The target was a DinB-like domain-containing protein from Paenibacillus.

Target sequence: MRETFLFDLVERVRTQFLKAAESCPADQRREVPQGFNNHLHWQLGHIVTVGEGILFRLSGEPSALPESYGALFSNGTRPSEWTQEPPSWETLVAQLNEQTARMRTVLAGRMDAPARENFLSMQTVDELLTGVIMHESHHAGTVKAMLRVLPIESK

Starting minibinder sequence: MTEAEKIFLRAIRTGIMSREDLIELVRNFAKEDGQPPFDEPYFEDYPETMEEVFKELKKYLNAN

Predicted complex (target, then binder):
Amino acid sequence: MRETFLFDLVERVRTQFLKAAESCPADQRREVPQGFNNHLHWQLGHIVTVGEGILFRLSGEPSALPESYGALFSNGTRPSEWTQEPPSWETLVAQLNEQTARMRTVLAGRMDAPARENFLSMQTVDELLTGVIMHESHHAGTVKAMLRVLPIESK
Amino acid sequence: MTEAEKIFLRAIRTGIMSREDLIELVRNFAKEDGQPPFDEPYFEDYPETMEEVFKELKKYLNAN
Repeated sequence: MRETFLFDLVERVRTQFLKAAESCPADQRREVPQGFNNHLHWQLGHIVTVGEGILFRLSGEPSALPESYGALFSNGTRPSEWTQEPPSWETLVAQLNEQTARMRTVLAGRMDAPARENFLSMQTVDELLTGVIMHESHHAGTVKAMLRVLPIESK
Repeated sequence: MTEAEKIFLRAIRTGIMSREDLIELVRNFAKEDGQPPFDEPYFEDYPETMEEVFKELKKYLNAN
């Protein structure tokens, strides 16, 4: 089944992103690397927040995430402007893993279904998934770039 | 239609993305995220990561 391949790729990219981010020591996850406007903790929140929008809201499904995530993690937000504490790293990891499992259940058989709003002018659920795949691969690369800049050592 | 949208749609519909397209896509995504564009030294990890993922996505696109 072709949708199984696409679901597997979403999960693989999410796993690669998480593996890269989790290699960062806990005391560096909220450090804003030189030349960036956010940090790894924000990156996790951003991926789960955008993923919820692309996978579910644009497919006509309800969100399972708190509404506060928009103010914390949407495009253009940054940790220096936060007015409330973010959810924990552990909470975000759990949500990231739950999100891809829920994708398989909710979106099964819907690859040709129309998107409710165009993300990058995408028209169908399977095009939305390709958008998720490429967007998250970009952020996996961003995390790797952040790790090269952070003063990660035997601290 | 933004430049990132043009590049991405062309790639998923043709199965072709050059390295120049990848670099331009990364720059536009960083801009949309509200971050400054990365300097050239940071592109080593971006294009490679996205290029590998696109190769896998291309298998879906080509297996029509």

All structures and binding outcomes here were computed, with no experimental affinity measurements behind them.

The first trial made the replacement A63S in the binder's third helix. Binding-wise, the variant was predicted to be essentially unchanged. Alanine had only grazed the target's R2, and serine did the same. The neighboring binder residue, N64, picked up a hydrogen bond to that arginine, with no evident benefit. A swap between small side chains at the edge of the interface seemed to matter little, and the starting design remained the running best.

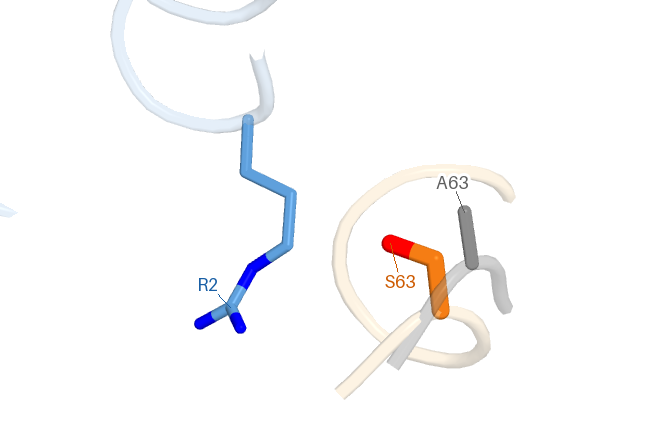
A63S beside the target's R2, with the old side chain in gray, the new one in orange and target residues in blue. Throughout, dashed lines are the polar contacts of just the one model drawn; the text counts only contacts that most of the models share.

The second trial tested L9R, in the binder's first helix. The variant showed greatly improved predicted binding to the target. Leucine had rested against S121 in a target loop, and arginine kept that contact while adding a hydrogen bond to the serine's backbone. A long side chain with a polar tip probably suited a loop with backbone groups available for pairing. Farther away, the binder's E32 and Q35 gained hydrogen bonds to the backbone of the target's G76 and N37, respectively, and its P36 settled against the target's G35. The salt bridge from binder R13 to target E127 was lost. The L9R design became the running best.

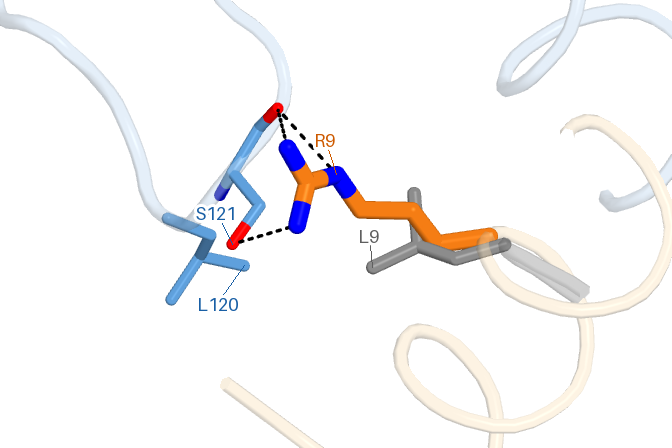
L9R with the target's L120 and S121.

Next came L57V, in the third helix. The change was predicted to hurt binding badly. Leucine had reached the target's L9, T130 and M134, a largely hydrophobic patch. Valine kept T130 and met the target's I133 but no longer reached L9 or M134, and the distant backbone hydrogen bonds made by the binder's E32 and Q35 disappeared. Valine is shorter and less comfortable in a helix, so it probably filled this site poorly. Leucine was retained.

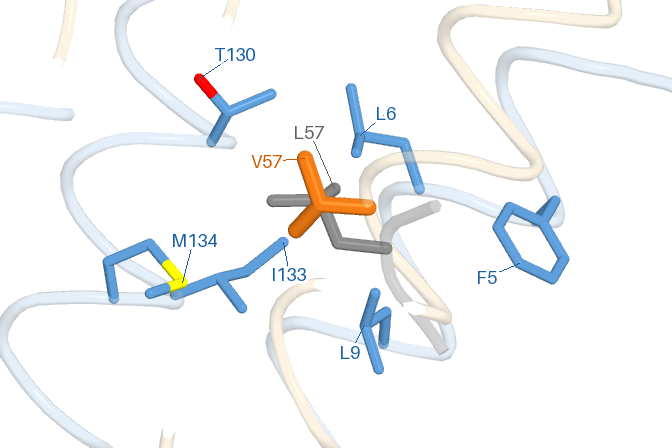
L57V among the target's F5, L6, L9, T130, I133 and M134.

The fourth trial combined F29W in the second helix with M50L in the third. In terms of predicted binding, the variant was impaired. Phenylalanine had lain against the target's H135 and H138, and tryptophan extended this to the target's M134. Leucine touched the same target residues as methionine had, M134, S137 and H138. However, the binder's D33 lost its hydrogen bond to target H138, and its T49 came away from target A140 and G141. A larger ring or a branched side chain may have disturbed the fit around H138, but the trial could not separate the two. Neither was kept.

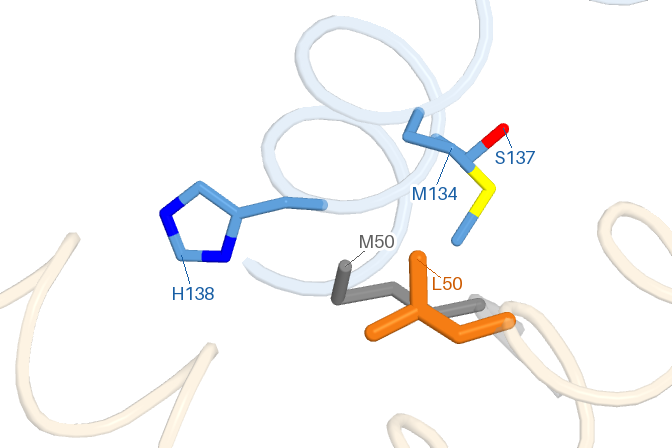
M50L facing the target's M134, S137 and H138.

The fifth trial paired F8M with I12V, both in the first helix. This variant showed improved binding in the prediction. Phenylalanine had contacted the target's T130, G131 and M134, whereas methionine lay between the target's L120 and M134. Isoleucine had only brushed target T130, and valine sat against target E127. The binder's E5 also gained a hydrogen bond to target S121, and its M17 met target M134, although its T49 lost contacts. The slimmer side chains may have let this helix settle closer to the target loop. Neither could be credited alone, and both passed into the running best.

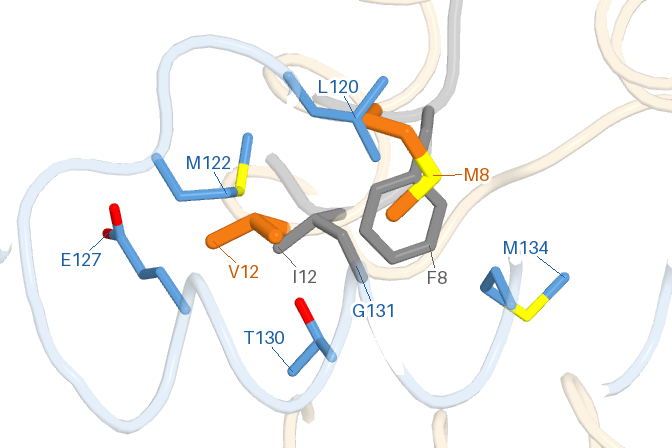
F8M and I12V with the target's L120, M122, E127, T130, G131 and M134.

The sixth trial introduced V26A in the second helix, E56I in the third and N64Q at the C terminus. Together, the changes were predicted to help binding. Glutamate 56 had touched the target's L9 and formed a salt bridge with its R12. Isoleucine gave up that bridge and lay against the target's F5 and L9, a plausible match for such a greasy surface. Alanine 26, like valine, only skimmed target H138, and glutamine 64 made a glancing contact with target D126, where asparagine had had no stable partner. The binder's R9 lost its backbone hydrogen bond to target S121. Position 56 offered the most visible explanation, but it was not tested alone, and all three replacements were carried forward.

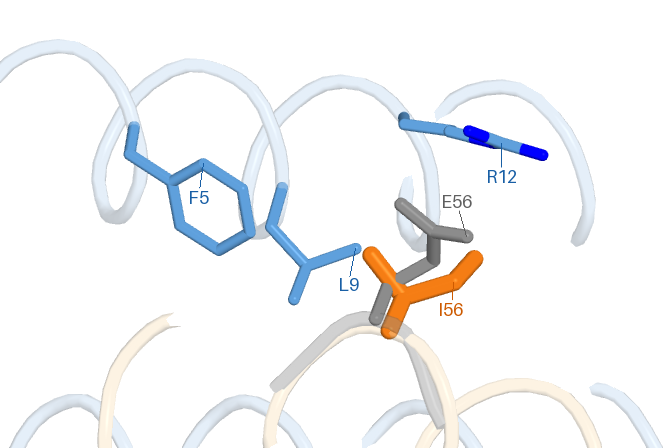
E56I near the target's F5, L9 and R12.

The seventh trial joined F29Q to Y42F, the latter in the loop before the binder's third helix. Binding-wise, the variant was predicted to be severely impaired, and it could not be placed reliably on the target. In the running best, F29 had lain against the target's L120, H135 and H138, and Y42 against its F36, A145 and V149. Exchanging a ring for a polar amide was the more drastic change, since Y42F removed only a hydroxyl, but there were no trustworthy new contacts from which to assign the loss. Both were dropped.

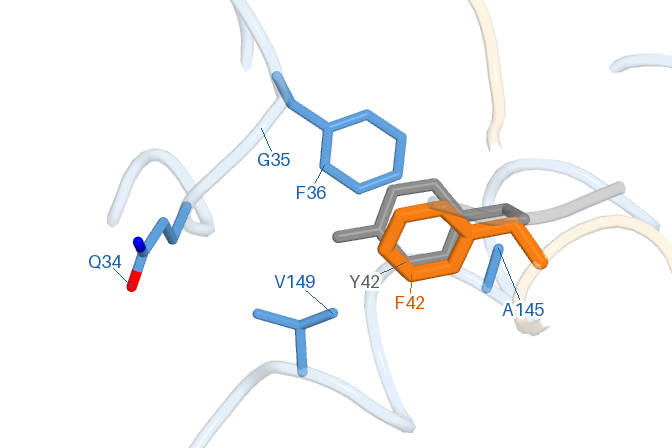
Y42F with the target's Q34, G35, F36, A145 and V149.

The eighth trial tested Q35M in that same binder loop. The variant showed reduced predicted binding to the target. Glutamine had leaned on the target's F36 while hydrogen bonding to its N38 and to the backbone of its N37. Methionine kept F36 and reached target T142 but made neither bond, and the backbone link between binder E32 and target G76 went too. The amide appeared to fasten the two loops together in a way that extra nonpolar contact could not replace, so glutamine stayed.

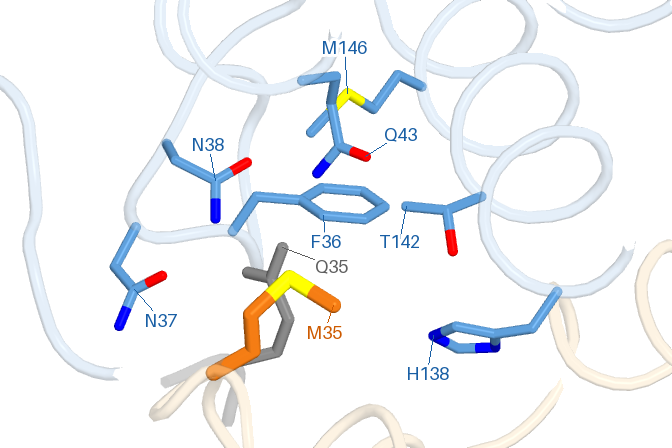
Q35M with the target's F36, N37, N38, Q43, H138, T142 and M146.

The ninth trial made the replacement Y46Q, early in the third helix. The change was computed to help binding. Tyrosine had covered the target's H138, G141, T142 and A145. Glutamine let go of A145, kept the others and formed a hydrogen bond to T142, which tyrosine had made in the starting design but was no longer making. A flexible amide may have reached that threonine more easily. In the binder's first helix, E5 gained a hydrogen bond to target N118, M8 met target M122 and R9 recovered its bond to the backbone of target S121, while in the second helix D33 lost its bond to target H138. This design became the running best.

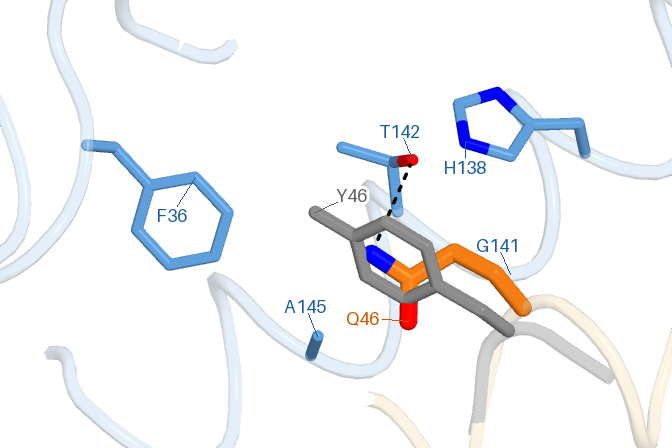
Y46Q with the target's F36, H138, G141, T142 and A145.

The tenth trial combined T49G and Y60E, both in the third helix. As far as binding went, the variant was predicted to be impaired. Threonine had sat against the target's S137, A140 and G141, while glycine held no lasting contact. Tyrosine had lain across the target's R2, F5 and L6 and hydrogen bonded to its D126. Glutamate touched the target's M1 and F5 and engaged R2 through a salt bridge and a backbone hydrogen bond, but gave up L6 and D126. The binder's R9 also lost a salt bridge it had been making with target E127. The new charge pair apparently did not offset the lost packing, and glycine may also have loosened the helix. Neither replacement was kept.

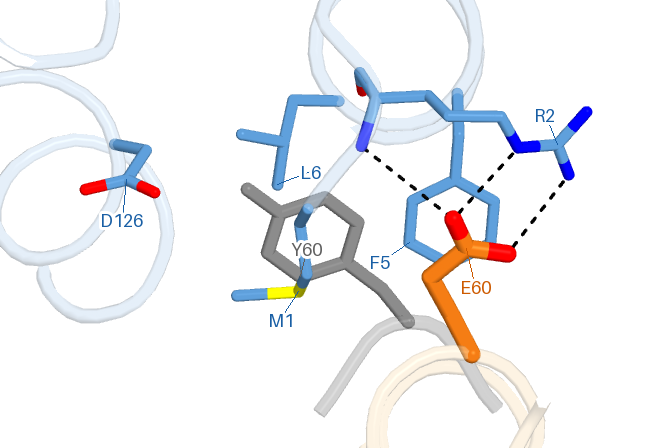
Y60E with the target's M1, R2, F5, L6 and D126.

The eleventh trial tried F29W on its own. The variant showed sharply reduced predicted binding, with no dependable placement on the target. Phenylalanine had fitted among the target's L120, H135 and H138, and the bulkier indole may have been hard to accommodate there, though no reliable structure showed a clash. The result suggested that tryptophan had contributed to the loss in the fourth trial, albeit on a different background. The running best kept F29.

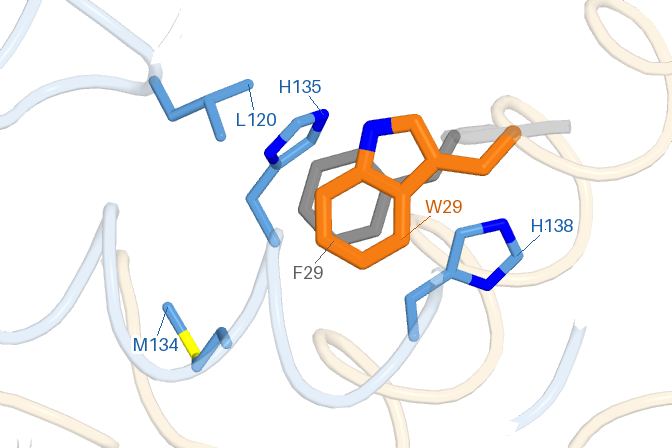
F29W with the target's L120, M134, H135 and H138.

The twelfth trial returned to the binder's loop with Q35I. The change was predicted to hurt binding. Isoleucine preserved the contact with target F36 but could not reproduce glutamine's hydrogen bonds to target N37 and N38. The binder's D33 gained contact with the target's H46 and H139, while its E32 again lost the backbone link to target G76. Straight and branched hydrophobic side chains had now shed the same bonds, strengthening the inference that this position needed a polar group. Glutamine was retained.

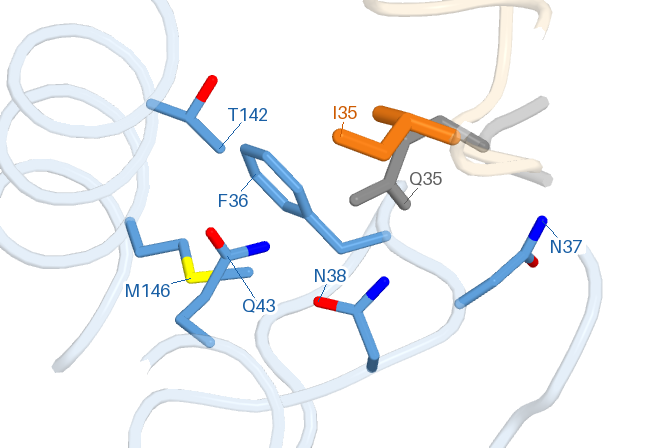
Q35I with the target's F36, N37, N38, Q43, T142 and M146.

The thirteenth trial placed M8W in the first helix. For binding, the prediction was that the variant was impaired. Tryptophan kept methionine's contacts with the target's L120, M122 and M134 and added its T130. Around it, though, the binder's E5 and R9 lost their hydrogen bonds to target N118 and S121, and its V12 parted from target M122. The large ring may have propped the helix away from the target loop, which would also fit the earlier gain when phenylalanine was replaced alongside I12V. Methionine stayed.

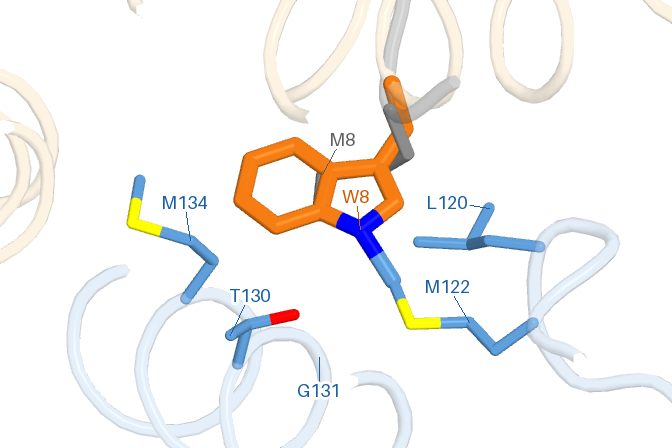
M8W with the target's L120, M122, T130, G131 and M134.

The fourteenth trial brought together F29W, V53A and Y60E. The variant showed greatly reduced binding in the prediction. This time tryptophan could be placed, touching the target's M134, H135 and H138 but not its L120. In the third helix, valine 53 had nestled against the target's V13 and S137, whereas alanine only grazed its I133, M134 and S137. Glutamate 60 again paired with target R2 at the expense of target L6 and D126. F29W had been very costly alone, so the result said little about the other two, although both gave up hydrophobic contact. None was carried forward.

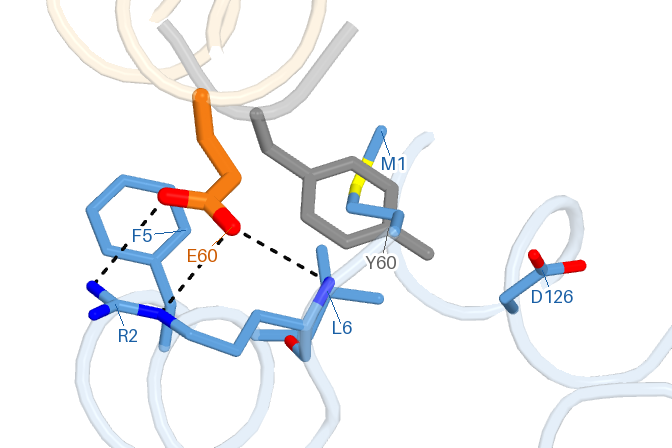
Y60E, from the three-replacement variant, with the target's M1, R2, F5, L6 and D126.

The fifteenth trial tested L22V in the second helix. The change was predicted to hurt binding severely, leaving no credible bound arrangement. Leucine had made only marginal contact with the target's M134, so the interface contacts did not explain the loss. It may instead have supported the binder's own helical core, a job less suited to a shorter, beta-branched residue. The running best was unchanged.

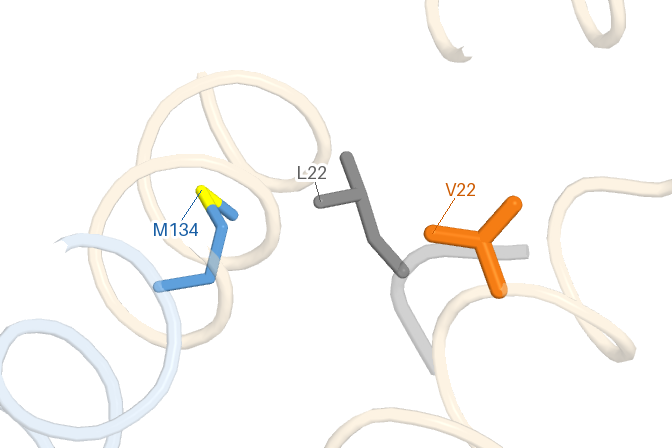
L22V near the target's M134, with the variant laid onto the earlier design's pose.

The sixteenth trial made the replacement F29L. Binding-wise, the variant was computed to be greatly impaired. Of phenylalanine's partners on the target, L120, H135 and H138, leucine retained only H138. The binder also lost a hydrogen bond from its A26 backbone to that histidine, along with the links from its E5 to target N118 and its R9 to target E127. Taken with the tryptophan and glutamine variants, this suggested that the site needed a flat ring of about phenylalanine's size, and that hydrophobicity alone was insufficient. F29 was kept.

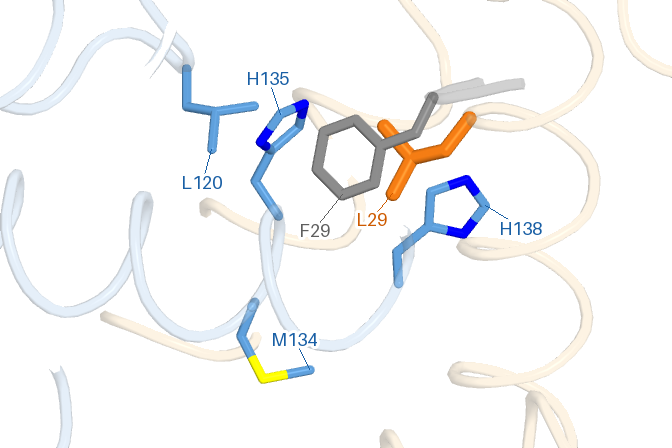
F29L with the target's L120, M134, H135 and H138.

The seventeenth trial combined E5P in the first helix with A26L and A30G in the second. The variant showed far weaker predicted binding and had no convincing position on the target. Glutamate had hydrogen bonded to the target's N118 and lain along its L120 and S121, while both alanines had been close to its H138. Proline could not supply that side-chain bond, leucine might have crowded the histidine, and both proline and glycine can destabilize helices. Any of these could have contributed, and all three were discarded.

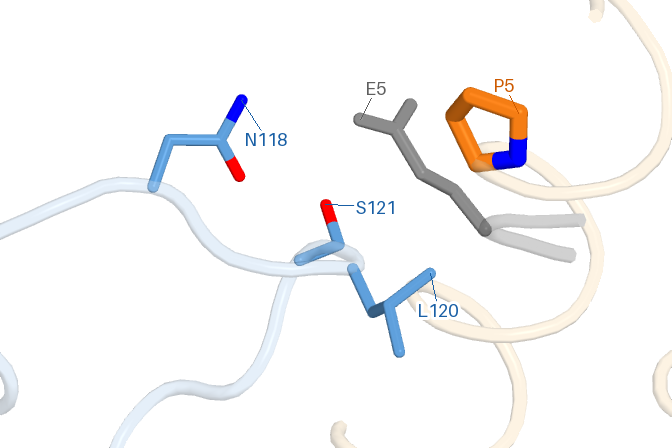
E5P near the target's N118, L120 and S121, with the variant laid onto the earlier design's pose.

The eighteenth trial tested Q46L in the third helix. The change was predicted to hurt binding. Leucine touched the target's H138, G141 and T142, just as glutamine had, but could not hydrogen bond to T142. Contacts from the binder's E5, M8 and R9 to the target's N118, M122 and E127, respectively, were also lost. Glutamine had thus outperformed both tyrosine and leucine, and was the only one to make that bond in these comparisons, which pointed to its amide as the useful feature. It was retained.

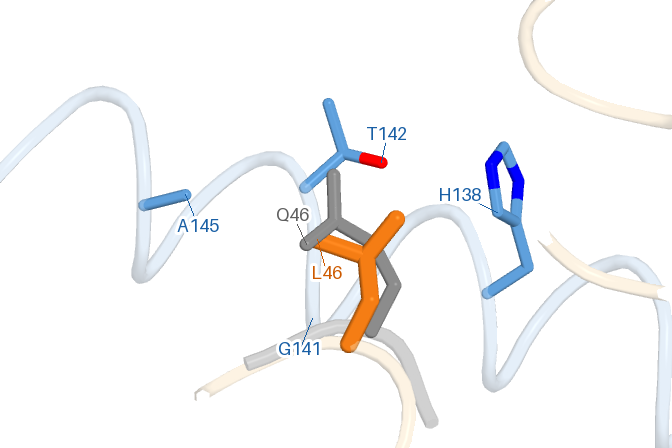
Q46L with the target's H138, G141, T142 and A145.

The best design overall was the one from the ninth trial, carrying F8M, L9R, I12V, V26A, Y46Q, E56I and N64Q. It was predicted to bind far better than the starting design, with a confidently modelled interface.

Final sequence: MTEAEKIMRRAVRTGIMSREDLIELARNFAKEDGQPPFDEPYFEDQPETMEEVFKILKKYLNAQ

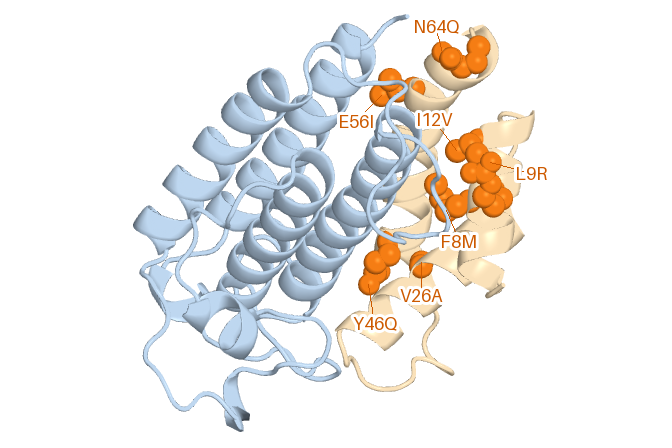
The whole final complex, with the target in pale blue, the binder in pale orange and side chains that differ from the start as orange spheres.

For this target, the predictions favored a hydrophobic center secured by well-placed polar groups. The clearest packing preferences were phenylalanine at binder position 29, against the target's L120, H135 and H138, and leucine at 57, against its L9, T130, I133 and M134. The binder's T49, M50, V53, I56 and Y60 continued that surface, though they were varied only in combinations. Its F54 against target M134, D33 bonded to target H46 and H139, and D45 paired with target R148 were never varied.

On the polar side, the predictions favored arginine at binder position 9 for the target's S121 backbone and E127, glutamine at 35 for its N37 and N38, and glutamine at 46 for its T142. Flexible methionine at binder position 8, with valine at 12, suited the target loop around L120 and M122. The changes to avoid were tryptophan at binder position 8, larger or smaller residues at 29, hydrophobic substitutes for the two glutamines, and valine at 22 or 57. Proline or glycine in the helices and glutamate at 60 also looked unpromising, although that evidence came only from combined replacements.